The target was a SpoVG family protein from Nocardioides: MDAPVDVSALAINVVIPEELRWRDTRRDEEFELQSLTVRMLPDRTLAAKAYGRPVAGGRGAYVSFPVPDRPELAALISAAADEAARRWAAHA

The starting binder was a nanobody, numbered here sequentially: QVQLVESGGGLVQAGGSLRLSCAASGYTNPNQPYGWFRQAPGKEREGVAAMTNRPGKQLYADSVKGRFTISRDKGKNTVYLQMDSLKPEDTATYYCAAFGVVGSDSSSVHWGQGTQVTVSS

Modelled complex:
């Protein structure tokens, strides 16, 4: 019997493999995307955000970006969501 | 350790069809997400299709929607890419990939060696 679960409790943060990283721009500054946060929404769809740091600058805080609609990133998000569900099941 | 072997590539006329296969062996789970990528000479590798862990949920690059179909053999660790209405622009080396999470916060991608598809006009 599954107890009700807050959707925000099924979340995971993962490091993106280097070969799948991409760059994005904000205010004319280029960032390399290095991690993803994935969570399950109430309608059972997945929500994800990518986080990156400036390519040119020193060590700044991570900045969030939307995840591009690419098949490989959807597969990675799915793998992360499965791991998050596994971890919650192991604590039940 | 996961091993991926692609097959089914070849030379085909424009408008034709091919079916690529990806045999997975080693440590896999029943919900393993898979994808197909391609790389043409002088171009970056691009994602073509992905099969997620959600039933009936497949994703495709815009350039192949309606022509390519990714599927999985229920009884075996084999993933397919059915390629219909092929165009010369589809000429590339096609790679199978498997996606996972390792350790506490790392993700992984495992690649096959690739199979060549050549579409002649």
């Amino acid at each position: 019997m599954d107890a009700p679960v807050d959707v925000s409790a099924l979340a995971i943060n993962v490091v993106i493999p280097e070969e799948l990283r991409w760059r994005d721009t904000r205010r004319d500054e280029e960032f390399e995307l290095q991690s993803l946060t994935v969570r399950m929404l109430p309608d059972r769809t997945l929500a994800a955000k990518a986080y990156g740091r400036p390519v040119a600058g020193g060590r700044g805080a991570y900045v969030s970006f939307p995840v591009p609609d690419r098949p490989e990133l959807a597969a990675l998000i799915s793998a992360a969501a499965d791991e998050a569900a596994r971890r919650w099941a192991a604590h039940a | 350790q996961v091993q991926l072997v692609e097959s089914g590539g070849g030379l085909v006329q424009a408008g034709g069809s091919l079916r690529l296969s990806c045999a997975a062996s080693g440590y896999t789970n029943p919900n393993q997400p898979y994808g197909w990528f391609r790389q043409a000479p002088g171009k970056e590798r691009e994602g073509v299709a992905a099969m997620t862990n959600r039933p009936g949920k497949q994703l495709y690059a815009d350039s192949v929607k309606g022509r390519f179909t990714i599927s999985r053999d229920k009884g075996k660790n084999t993933v397919y890419l059915q390629m219909d209405s092929l165009k010369p622009e589809d000429t590339a080396t096609y790679y199978c990939a498997a996606f996972g999470v390792v350790g506490s916060d790392s993700s992984s991608v495992h690649w096959g060696q690739g199979t060549q598809v050549t579409v002649s006009s």

The site was mainly the target helix spanning P71 to E83, rich in alanine, and a neighbouring stretch from I12 to L20. Nothing was measured in a lab: every structure and outcome came from computational prediction.

The first mutant combined P33E and S106T. In CDR1, P33 lay against target A75, S78 and A79, while S106 in CDR3 grazed target V15. This was a far poorer predicted binder, with no reliable placement. Glutamate probably suited the small, mostly nonpolar patch badly, though the mutations were not separated.

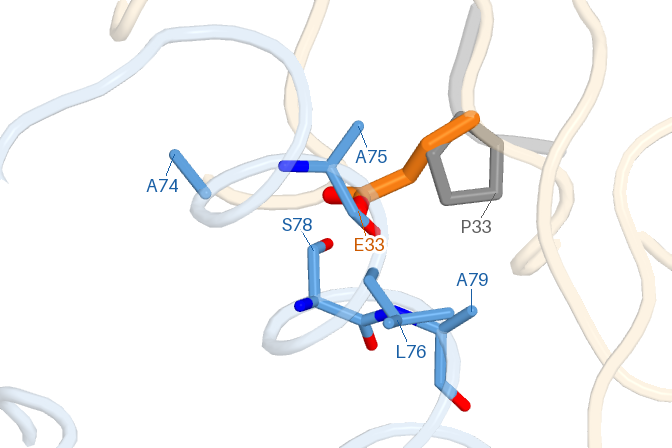
P33E near target A75, S78 and A79, with the old side chain gray, the new orange and target residues blue. Each close-up shows one of several predicted models, with close polar atoms joined by dashes; the description keeps to bonds found in a majority of the models.

A50Y enlarged a CDR2 alanine that rested on target P71. It gave a far poorer predicted binder that could not be placed confidently, suggesting too little room for a ring.

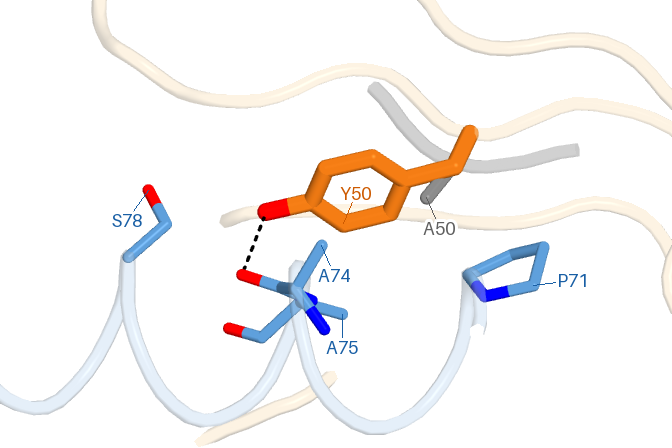
A50Y beside target P71, A74, A75 and S78.

Next came N53H with V101S. N53 in CDR2 hydrogen-bonded to target S78 and D82, and V101 in CDR3 sat among target V14, A79, A80 and E83. The result was a poorer predicted binder with an uncertain pose. Losing either hydrogen bonds or nonpolar packing could have been responsible.

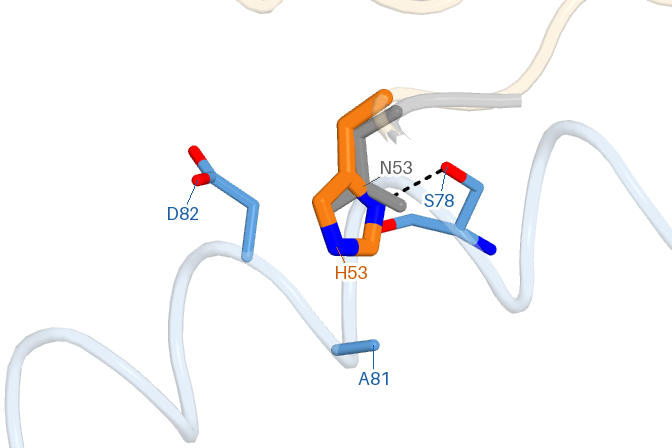
N53H near target S78, A81 and D82.

Y34G and S108D changed a CDR1 tyrosine without steady target contact and a CDR3 serine that brushed target P17. The pair made a far poorer predicted binder, lacking a settled pose. Glycine may have removed internal support, or aspartate may have been repelled by target E19.

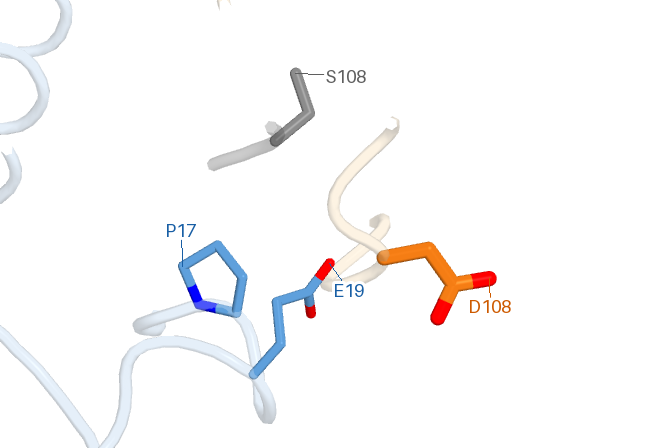
S108D beside target P17 and E19.

L59S shortened a CDR2 leucine lying on target P71 and A74, while V102W enlarged a CDR3 residue with no steady partner. This mutant was a better predicted binder and became the baseline. S59 kept only target P71, W102 found no steady contact, and binder N53, S104 and S107 lost hydrogen bonds, so the contacts did not explain the gain.

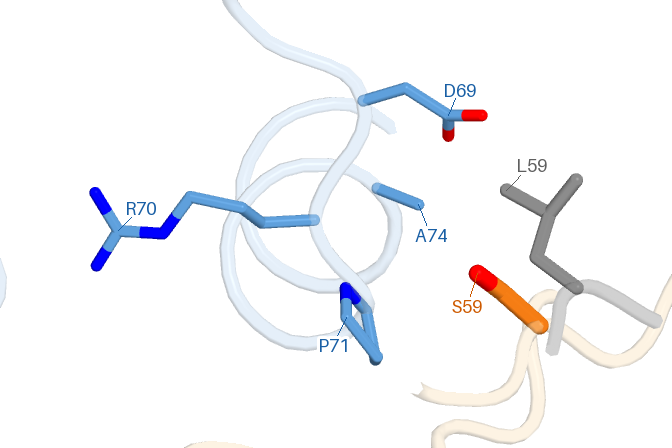
L59S near target D69, R70, P71 and A74.

A50I, F99Y and S108D came together. A50 touched target P71, F99 in CDR3 covered target E72, A75 and L76, and S108 now hydrogen-bonded to the target V15 backbone. A far poorer predicted binder resulted, without a dependable pose. Crowding, a buried hydroxyl and added negative charge were all plausible causes.

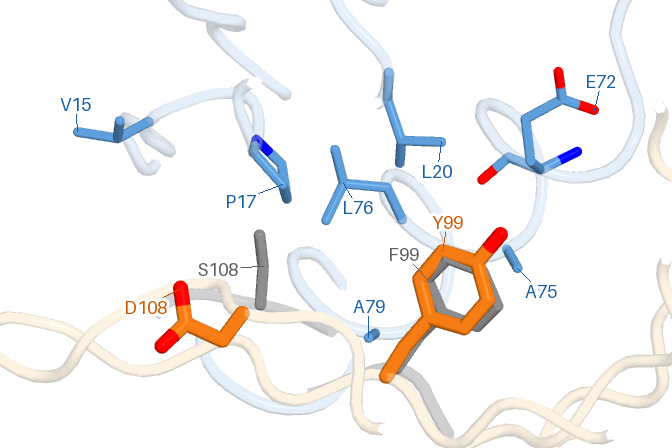
F99Y and S108D with target V15, P17, L20, E72 and L76.

N31R replaced a CDR1 asparagine that had no lasting target contact. The mutant was neither a better nor a poorer predicted binder, and was not kept. R31 formed a salt bridge with target D82, perhaps too exposed to water to add much.

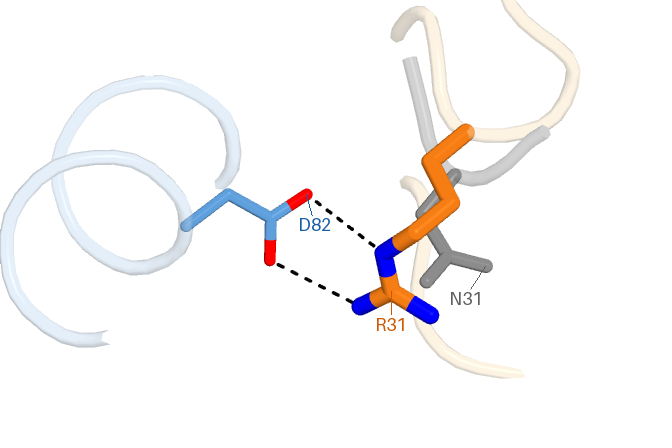
N31R and target D82.

T52P altered a CDR2 threonine resting against target S78, and produced a poorer predicted binder. Proline only skimmed S78, although binder V109 gained contact with target L20. The rigid ring may have strained the loop while covering less of the helix.

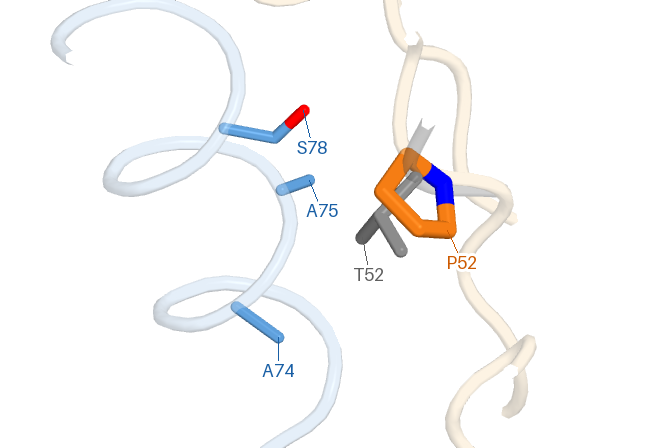
T52P beside target A74, A75 and S78.

R54M removed a CDR2 charge in light contact with target M40, L46 and S78. Predicted binding was essentially unchanged, and the baseline stayed. Methionine made no steady contact, suggesting that arginine had contributed little in this pose.

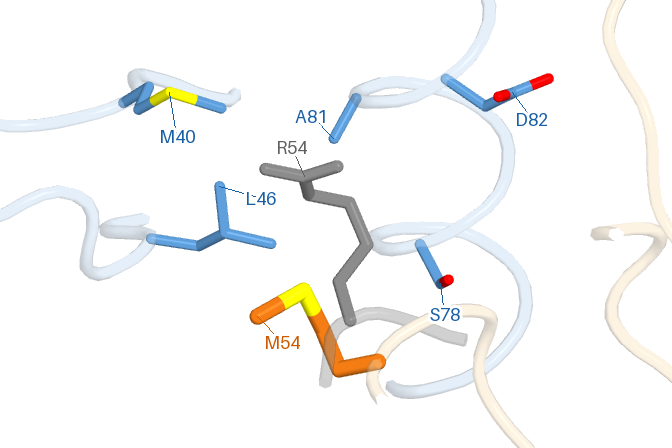
R54M near target M40, L46, S78 and D82.

T52R, F99I and V109G were then combined. T52 met target S78, F99 met target E72, A75 and L76, and V109 in CDR3 met target P17. They yielded a far poorer predicted binder with no convincing placement. Shrinking the hydrophobic side chains may have hollowed out the interface, though arginine could also have interfered.

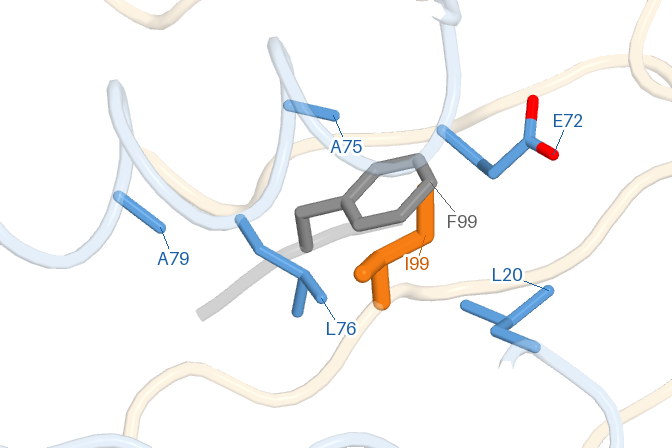
F99I among target L20, E72, A75 and L76.

S107G trimmed a CDR3 serine that by then had no steady target contact. It gave a better predicted binder, the new baseline. Glycine lightly touched target V15, P17 and E18, and the pose shifted. Binder T52 reached target A75 and binder R54 formed a salt bridge with target D82, while binder N53, F99 and V101 gave up some helix contacts. Glycine's backbone freedom probably let the nanobody resettle.

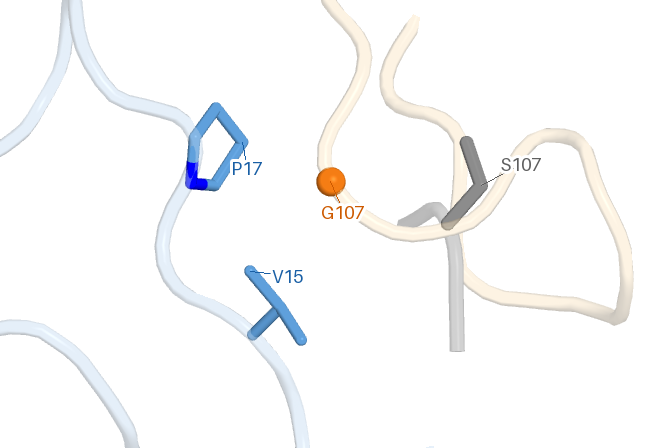
S107G beside target V15 and P17.

N31Q, T52W and R54K followed. N31 had no steady partner, T52 lay on target A75 and S78, and R54 paired with target D82. The trio made a better predicted binder and was carried forward. W52 spread over target S78, A79 and D82, whereas K54 only grazed D82 and Q31 stayed free. The broad indole ring was the likeliest contributor, but it was never tested alone.

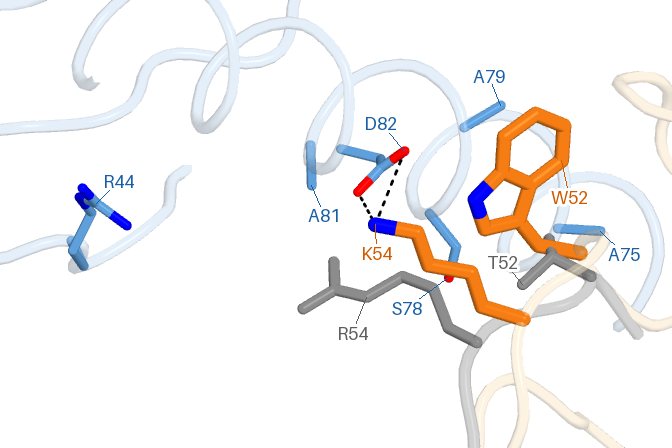
T52W and R54K near target A75, S78, A79 and D82.

P33Q, S59N and S106G changed residues touching target A75, P71 and, faintly, V15, respectively. This was a far poorer predicted binder. Those contacts survived and N59 added target A74, but binder W102 lost its hold on target I12. Removing a proline and adding a glycine may have loosened the loops.

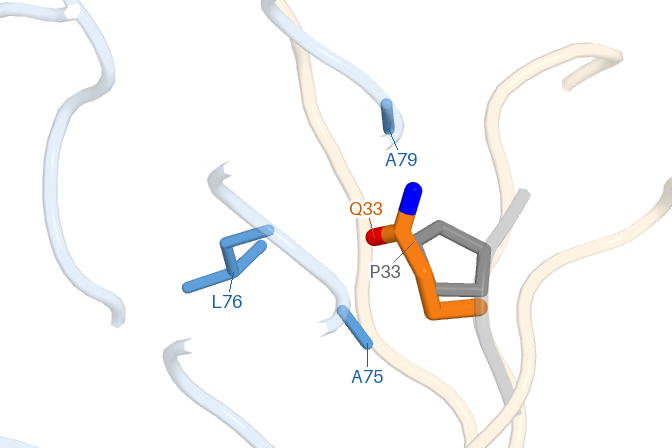
P33Q beside target A75, L76 and A79.

F99G removed the ring lying against target L20, E72 and L76, while V101I enlarged the valine on target V14 and A79. Together they gave a far poorer predicted binder whose pose was unresolved. A cavity in place of the ring seemed likely, though isoleucine might also have crowded its neighbours.

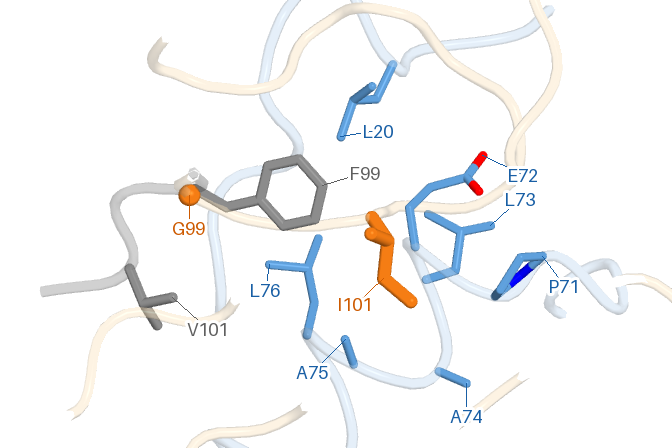
F99G and V101I with target L20, E72, A75 and L76.

Another mutant carried P33T, F99L and G107R. P33 sat on target A75, F99 on target L20, E72 and L76, and G107 skimmed target V15, P17 and E18. It proved a far poorer predicted binder, with no trustworthy pose. Each mutation plausibly removed something useful: rigidity, aromatic surface or backbone freedom.

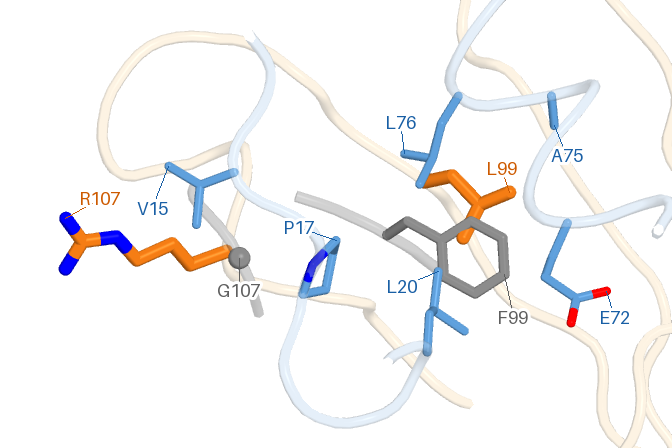
F99L and G107R near target V15, P17, L20, E72 and L76.

S108D was also tried alone, with the serine just brushing target P17. The outcome was a far poorer predicted binder. Aspartate still brushed P17, but binder W52 lost target A79 and D82, and binder F99 traded target L76 for A75, while binder P33 and V101 gained helix contacts. Repulsion from target E18 and E19 may have disturbed the fit, and could have hurt the earlier mutants carrying S108D too.

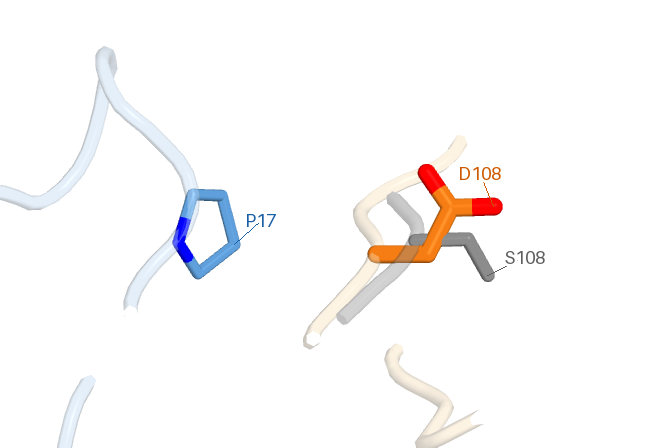
S108D and target P17.

The best design overall carried N31Q, T52W, R54K, L59S, V102W and S107G, and was a far better predicted binder than the start, with a confidently modelled interface: QVQLVESGGGLVQAGGSLRLSCAASGYTNPQQPYGWFRQAPGKEREGVAAMWNKPGKQSYADSVKGRFTISRDKGKNTVYLQMDSLKPEDTATYYCAAFGVWGSDSGSVHWGQGTQVTVSS

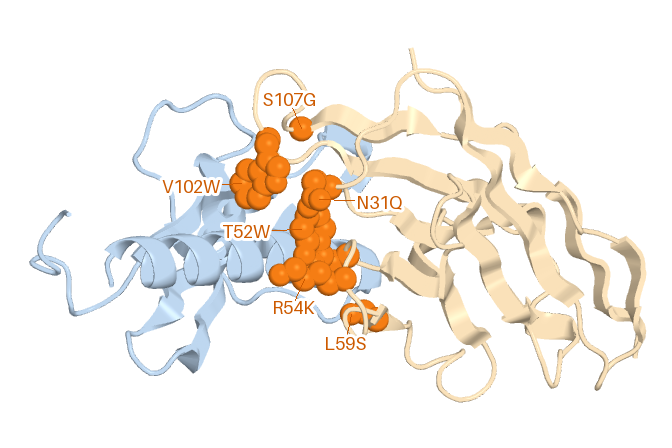
The final complex, with the target pale blue, the binder pale orange and side chains differing from the start as orange spheres.

The predictions favored a largely hydrophobic binder face. At its centre, F99 covered target L20, E72 and L76, supported by framework F37, with V101 on target V14 and A79 and V109 on target P17 and L20. Tryptophans lined the edges: W52 on target S78, A79 and D82, W102 on target I12, A79 and E83, and framework W111 on target E19 and L20. Small side chains suited binder positions 50 and 59, facing target P71, and glycine suited binder position 107.

Within the binder, the predictions argued against bulk at 50, proline at 52 and aspartate at 108, while arginine at 31 or 54 made little difference when tested alone. They also favored keeping P33 and F99, since every mutant replacing either was a far poorer predicted binder, although each carried other mutations too.